Researcher: A tryptophan on a target strand sits among several heavy-chain side chains at this site. The target is ADP-ribose pyrophosphatase from Cytophagales, possibly a single domain: MEKQVEVTVSAIIFNSKHEVLLCQSSKWNNQWVIPGGHVEYSEKLEDALKREVLEETGLNVRDISIASLQESIDSDSFHQPRHMLFIDYFCNTDEVDVQLNDEADRFEWVD

The starting binder is an antibody Fv: VH: EVQLVQSGAEVKKPGESLRISCKGSGYIFTLNYTTWVRQMPGKGLEWMGRILPILGETNYSPSFQGHVTISADKSISTAYLQWSSLKASDTAMYYCARTFVGKIPALDYWGQGTLVTVSS VL: DIQMTQSPSSLSASVGDRVTITCRASQSIDDYLNWYQQKPGKAPKLLIYAASLLQSGVPSRFSGSGSGTDFTLTISSLQPEDFATYYCQQSYKNIPWTFGQGTKVEIK

This is the structural model for those sequences.
Amino acid sequence: MEKQVEVTVSAIIFNSKHEVLLCQSSKWNNQWVIPGGHVEYSEKLEDALKREVLEETGLNVRDISIASLQESIDSDSFHQPRHMLFIDYFCNTDEVDVQLNDEADRFEWVD
Amino acid sequence: EVQLVQSGAEVKKPGESLRISCKGSGYIFTLNYTTWVRQMPGKGLEWMGRILPILGETNYSPSFQGHVTISADKSISTAYLQWSSLKASDTAMYYCARTFVGKIPALDYWGQGTLVTVSS
Amino acid sequence: DIQMTQSPSSLSASVGDRVTITCRASQSIDDYLNWYQQKPGKAPKLLIYAASLLQSGVPSRFSGSGSGTDFTLTISSLQPEDFATYYCQQSYKNIPWTFGQGTKVEIK
Repeated sequence: MEKQVEVTVSAIIFNSKHEVLLCQSSKWNNQWVIPGGHVEYSEKLEDALKREVLEETGLNVRDISIASLQESIDSDSFHQPRHMLFIDYFCNTDEVDVQLNDEADRFEWVD
Repeated sequence: EVQLVQSGAEVKKPGESLRISCKGSGYIFTLNYTTWVRQMPGKGLEWMGRILPILGETNYSPSFQGHVTISADKSISTAYLQWSSLKASDTAMYYCARTFVGKIPALDYWGQGTLVTVSS
Repeated sequence: DIQMTQSPSSLSASVGDRVTITCRASQSIDDYLNWYQQKPGKAPKLLIYAASLLQSGVPSRFSGSGSGTDFTLTISSLQPEDFATYYCQQSYKNIPWTFGQGTKVEIK
């Protein structure tokens, strides 16, 4: 099996009131999380972020900038070794209408 | 650099109240769950409960529900663990730890611990 | 609550040995399994999350594997600084995110 670098992107989304969007999902232990997902093959990181946010929340985002990057490498596994990048972004939206998909059950805009 | 700095050791008597603290720095405190973990002398780790400060939402392990109160003050990036009436069985090391809301459900950074001793 | 059972409770090994610690969940937790290292008098430190992913700064001699109910932490070549107690923890769906009882690793 071919080894791959898996990349996930996540968005800290601010609205015009400087509130942050949080989503709650049973898939994530009813934990409040920010929107995001995997980057697809041949996809730019910012395009993946825009796609995941649009799919999960219906929002278009702009002013995308890196908030953090974390790398994890599994070098000693006997099964599929994993190499992960976790990238968190700051971004803004001018839109107010959130339309959740099946990734989350609830959302809140929080100060 | 991410840091969680806890308040100092406490020596208390049964029936007394206590609040210990966990101050976070080097990260966005309000977008991180702060979790409290108990370690009784010579024993393993016990998940007590957590708070997400931006929402003020708390979740408790059933074993600790009603026995402790978890809270936070966003203005000073500090989470609290509080007892209204300590018991001798509350003698333990108490850790705080964080989880970012970025979908990695783990306790990635820990405070140094606060030793609480409750004795007659 | 999901019960986490570690095996063995303790072990002794020589520097350079391959060490394996297992963790079993009472129900499937997919890959929501974390490993922590705790040295005497110190706070725990995250080693592995999502069953197999190394936390930043963790030496590559540590690895994790498994999914569902059976999980393994492996130290490929034990070093003197690996003397510690190791805990697994599930972080699956419902709280509490329970820990295993711990495995103490002693260096001969």

Modeller: That is target W32. I mark binder residues HC or LC for heavy or light chain, numbered sequentially along each; unmarked residues are the target's. All structures and binding changes here are computed, with nothing measured at the bench. Each variant is compared with the reference, the best design so far.

Researcher: HC E57 hydrogen-bonds to W32, and HC P105 has no steady contact. Quick check on HC E57D with HC P105N: gain, loss or wash?

Modeller: A predicted gain, and both edits enter the reference. The shorter HC D57 rests against W32, while HC N105 hydrogen-bonds to Q31. Adding a polar partner for that glutamine plausibly helps, though neither edit can be credited alone.

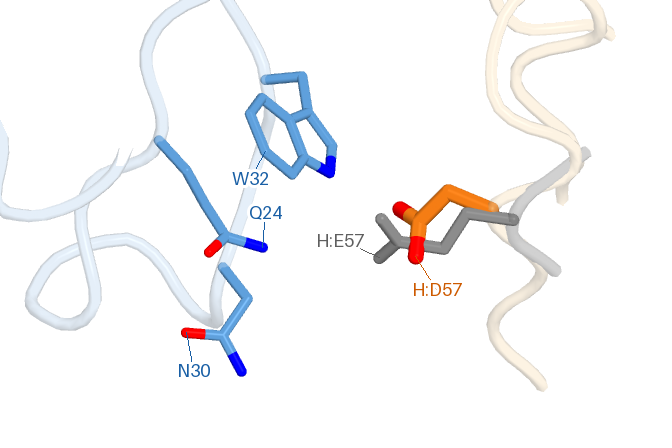
HC E57D beside Q24, N30 and W32, with the old side chain gray, the new one orange and target residues blue. Dashes in these pictures mark polar contacts in a single prediction; only those that persist from model to model count as bonds in the text.

Researcher: HC K103 touches F86 and bonds to the G36 backbone; LC K93 lies against K27 and W28. Do HC K103R and LC K93R hurt or help?

Modeller: Neither, by prediction, so the reference stays. HC R103 exchanges its contacts for a Q70 hydrogen bond and a D88 salt bridge, and LC R93 keeps only W28. The gains may simply offset the losses.

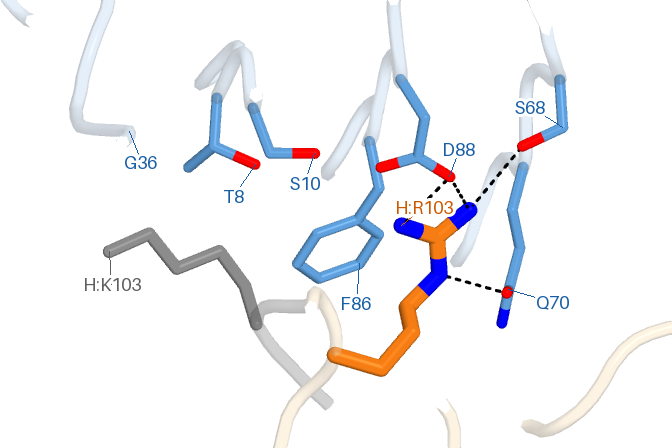
HC K103R with T8, S10, G36, S68, Q70, F86 and D88.

Researcher: HC I54 packs against V110 and D111, and LC L53 against S72, R82, M84 and F86. With HC I54R and LC L53R, would binding suffer?

Modeller: Yes, predicted binding suffers badly. HC R54 lies against the nonpolar V20 and V110, while LC R53 loses the leucine's packing and approaches R82. Charge repulsion and a poor match to greasy surfaces are likely causes, in unknown proportions.

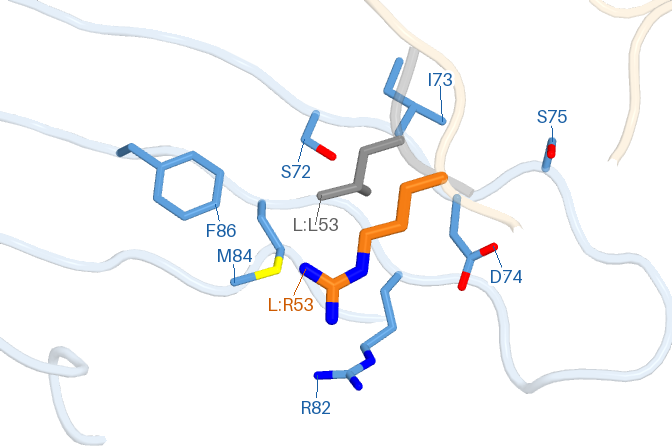
LC L53R with S72, I73, D74, S75, R82, M84 and F86.

Researcher: HC T99 has no steady contact, and HC G102 grazes V33 and I34. Are HC T99K and HC G102S a gain, loss or wash?

Modeller: A computed gain, and both are carried forward. HC K99 brushes Q31 and V33, HC S102 brushes S10, V33, I34 and D88, and HC R50 gains a hydrogen bond to the N29 backbone. Such light contacts explain little; the pair may settle the CDR-H3 loop.

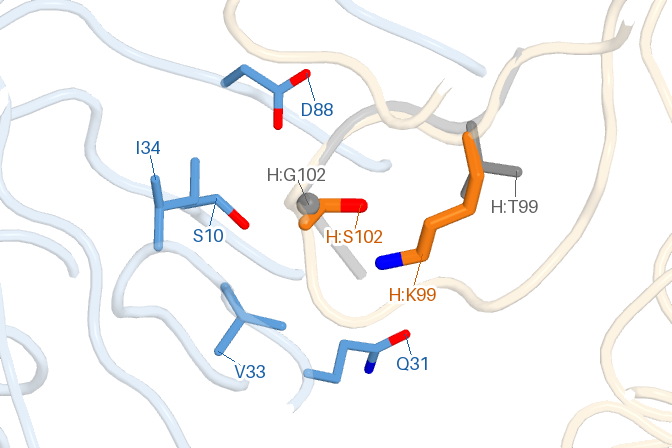
HC G102S and HC T99K with S10, Q31, V33, I34 and D88.

Researcher: LC A50 just reaches R82, and LC L54 bonds to S72 through its backbone. Say whether LC A50D with LC L54T hurts or helps.

Modeller: Neither in the predictions, and they are left out. LC D50 forms no steady contact despite the nearby arginine. LC T54 adds a hydrogen bond to the I73 backbone and keeps the S72 bond, which needs no particular side chain.

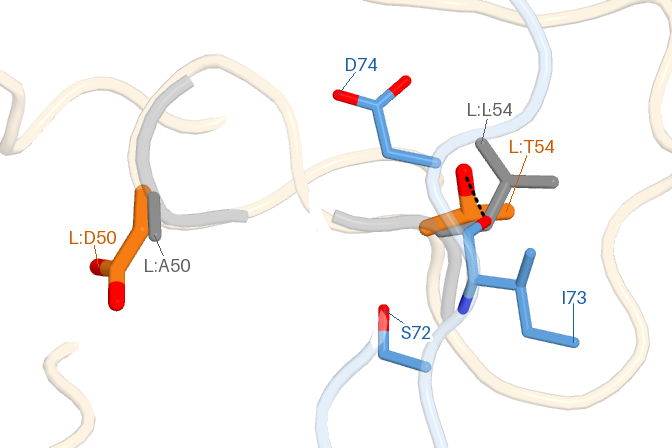
LC L54T and LC A50D with S72, I73 and D74.

Researcher: HC S102 has those light contacts around I34, and HC A106 has no steady partner. Would binding suffer with HC S102R and HC A106G?

Modeller: Yes, it is predicted to weaken. HC R102 reaches Q70, F86 and D88, forming a salt bridge, while HC G106 still has no partner. But the bonds from HC R50 to N29 and HC N105 to Q31 disappear. Arginine's bulk or glycine's flexibility may unsettle the loop.

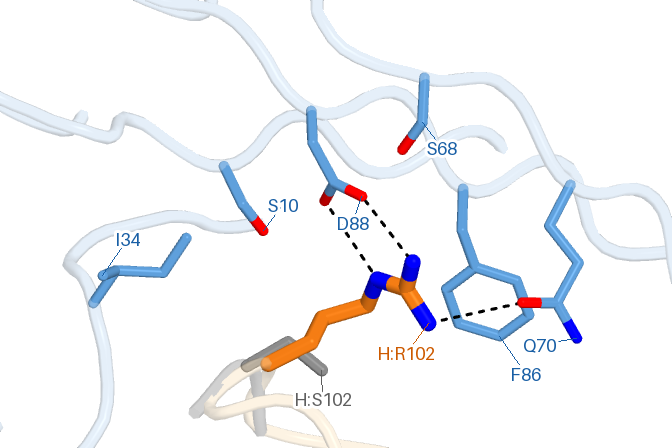
HC S102R with S10, I34, S68, Q70, F86 and D88.

Researcher: HC Y33 lies against Q31 and hydrogen-bonds to the W32 backbone; LC K93 touches W28. Gain, loss or wash for HC Y33I with LC K93T?

Modeller: A large predicted loss. Neither new residue holds a steady contact, and HC D57 loses W32. Isoleucine lacks tyrosine's ring and hydroxyl, and threonine lacks lysine's reach along a tryptophan face, so either could be responsible.

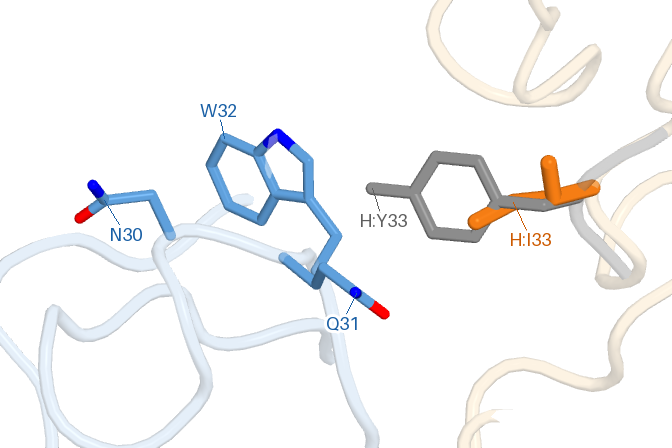
HC Y33I with N30, Q31 and W32.

Researcher: LC I95 sits against N29. Does LC I95P hurt or help?

Modeller: It hurts predicted binding. Proline loses that contact, and HC R50 shifts from the N29 backbone to Q31. The isoleucine's shape probably helps seat this target loop.

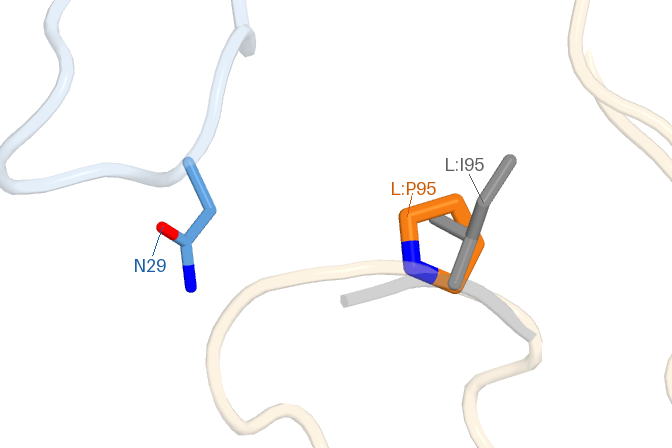
LC I95P with N29.

Researcher: HC L55 touches L22, W32, E108 and V110, and LC L54 has its backbone bond to S72. Would HC L55P with LC L54V weaken binding?

Modeller: No, it is expected to hold steady, and the reference is unchanged. HC P55 retains only W32, while LC V54 keeps the S72 bond and adds I73 and D74. Either the changes compensate or the leucine's extra contacts matter little.

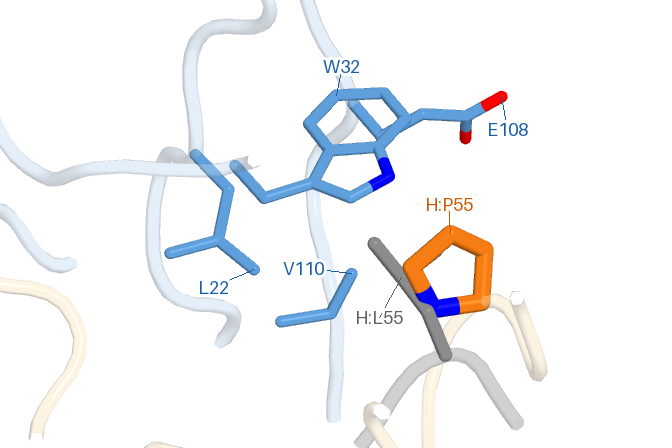
HC L55P with L22, W32, E108 and V110.

Researcher: In this reference, HC K103 bonds to the G36 backbone and forms salt bridges with target E56 and E103. LC I95 touches N29. Are HC K103P and LC I95A a gain, loss or wash?

Modeller: A modelled loss. HC P103 only skims S10, and LC A95 hardly reaches N29. Removing a positive charge from between two glutamates is probably costly, but the smaller light-chain residue may contribute too.

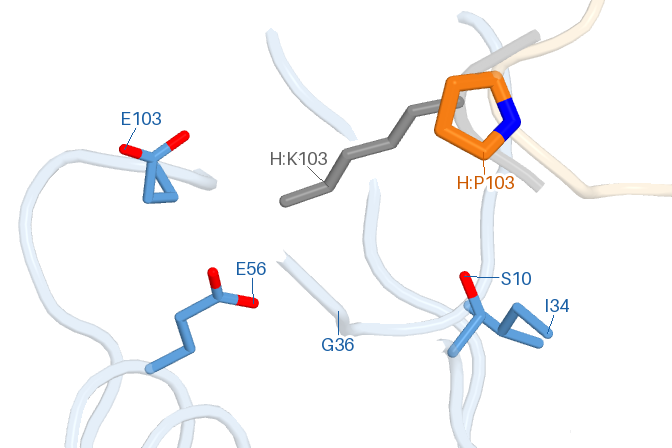
HC K103P with S10, I34, G36, E56 and E103.

Researcher: HC I104 rests on F86, and LC Q55 grazes Q70. Say whether HC I104W with LC Q55N hurts or helps.

Modeller: Neither, as computed, so they are not kept. HC W104 spreads across T8, W28, G37 and F86, while LC N55 loses touch. HC N105 also loses its Q31 bond, and LC L53 leaves F86. The large ring seems to fit, with no net benefit for the pair.

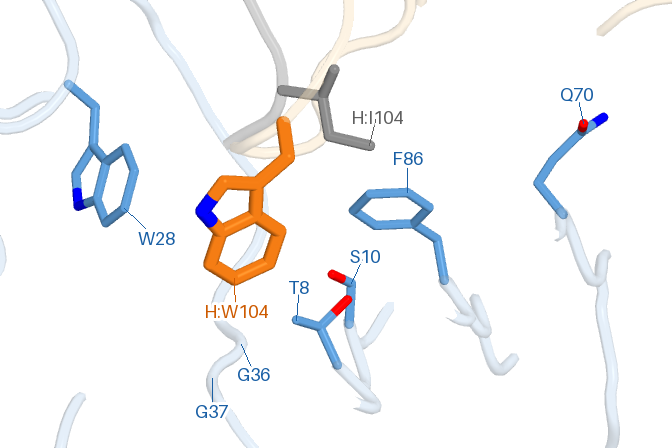
HC I104W with T8, S10, W28, G36, G37, Q70 and F86.

Researcher: HC A106 makes no steady target contact. If HC A106K were made, would binding suffer?

Modeller: No, predicted binding improves, and this becomes the reference. Lysine reaches Q70 and hydrogen-bonds to it, with no contacts lost elsewhere. Its length probably bridges a gap that alanine cannot, and here the edit stands alone.

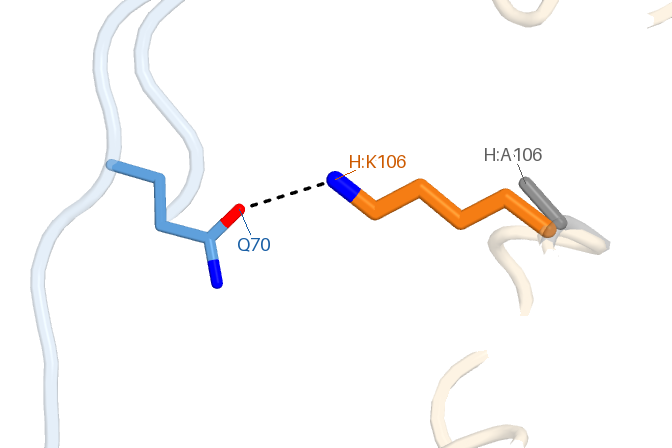
HC A106K with Q70.

Researcher: LC S52 lightly touches D74 and R82. Is LC S52D a gain, loss or wash?

Modeller: A predicted wash, so serine stays. The aspartate forms a salt bridge with R82, but the cost of shedding water, or of sitting near the acidic D74, may cancel the benefit.

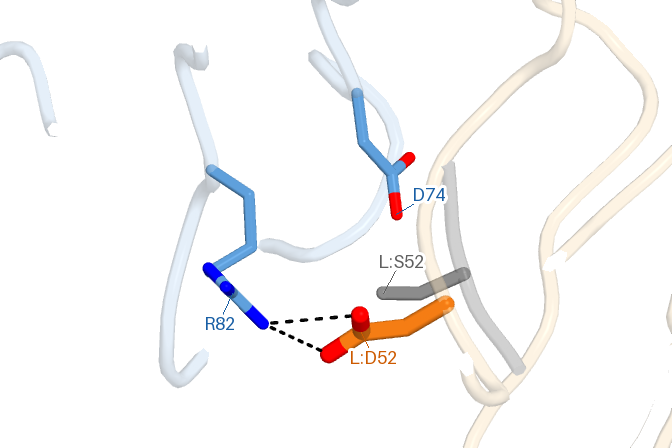
LC S52D with D74 and R82.

Researcher: LC I95 still lies against N29. Does LC I95W hurt or help?

Modeller: It hurts in the prediction. Tryptophan keeps the N29 contact and LC N94 adds one, yet HC R50 loses its bond to the N29 backbone, as in the proline and alanine variants. That suggests a precise fit matters more here than size.

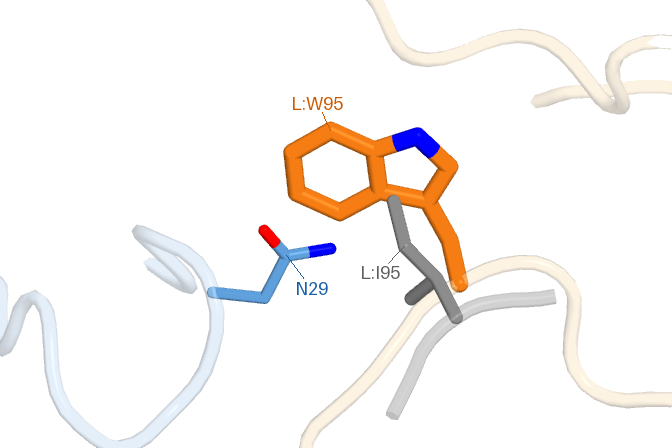
LC I95W with N29.

Researcher: LC W97 only grazes Q31. Would binding suffer with LC W97P?

Modeller: Yes, the model expects it to. Proline brushes N29 instead, and HC K99 gains a bond to Q31. Those contacts don't explain the loss; the tryptophan may support the junction between the two antibody chains.

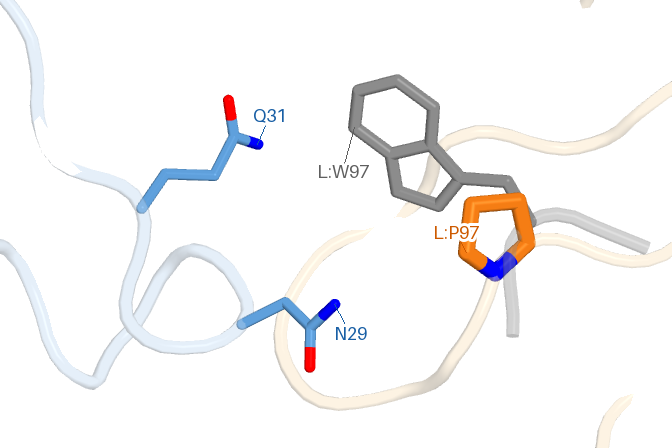
LC W97P with N29 and Q31.

Researcher: Which design comes out best overall?

Modeller: The one carrying HC E57D, T99K, G102S, P105N and A106K, with the light chain unchanged. It has a confidently modelled interface and far better predicted binding than the start: VH: EVQLVQSGAEVKKPGESLRISCKGSGYIFTLNYTTWVRQMPGKGLEWMGRILPILGDTNYSPSFQGHVTISADKSISTAYLQWSSLKASDTAMYYCARKFVSKINKLDYWGQGTLVTVSS VL: DIQMTQSPSSLSASVGDRVTITCRASQSIDDYLNWYQQKPGKAPKLLIYAASLLQSGVPSRFSGSGSGTDFTLTISSLQPEDFATYYCQQSYKNIPWTFGQGTKVEIK

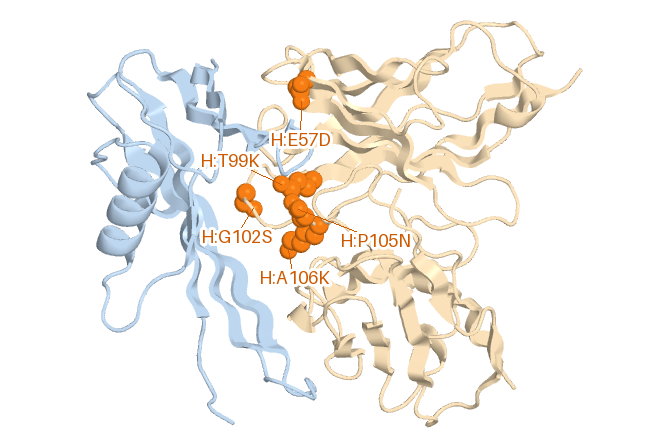
The whole final complex, with the target pale blue, the binder pale orange and side chains that differ from the start as orange spheres.

Researcher: So what does this target want from a binder?

Modeller: The predictions favor close cover of the stretch from W28 to I34. That means tyrosine at HC 33, aspartate at HC 57 against W32, asparagine at HC 105 for Q31, isoleucine at LC 95 against N29, and a long side chain at LC 93 along W28. HC V101 pairs with the I34 backbone.

They favor lysine at HC 106 for Q70, and a positive side chain at HC 103, where lysine meets target E56 and E103. Nonpolar residues suit HC 54 near V110, and HC 104 and LC 53 around F86. Serine at HC 102 and lysine at HC 99 work as a pair. Many of these preferences rest on paired edits, so they are less certain than those at HC 106 and LC 95.

The predictions argue against arginine at HC 54, HC 102 or LC 53, proline at HC 103, LC 95 or LC 97, and extra bulk at LC 95. A new salt bridge or broader contact need not raise predicted affinity, especially when existing contacts are lost in exchange.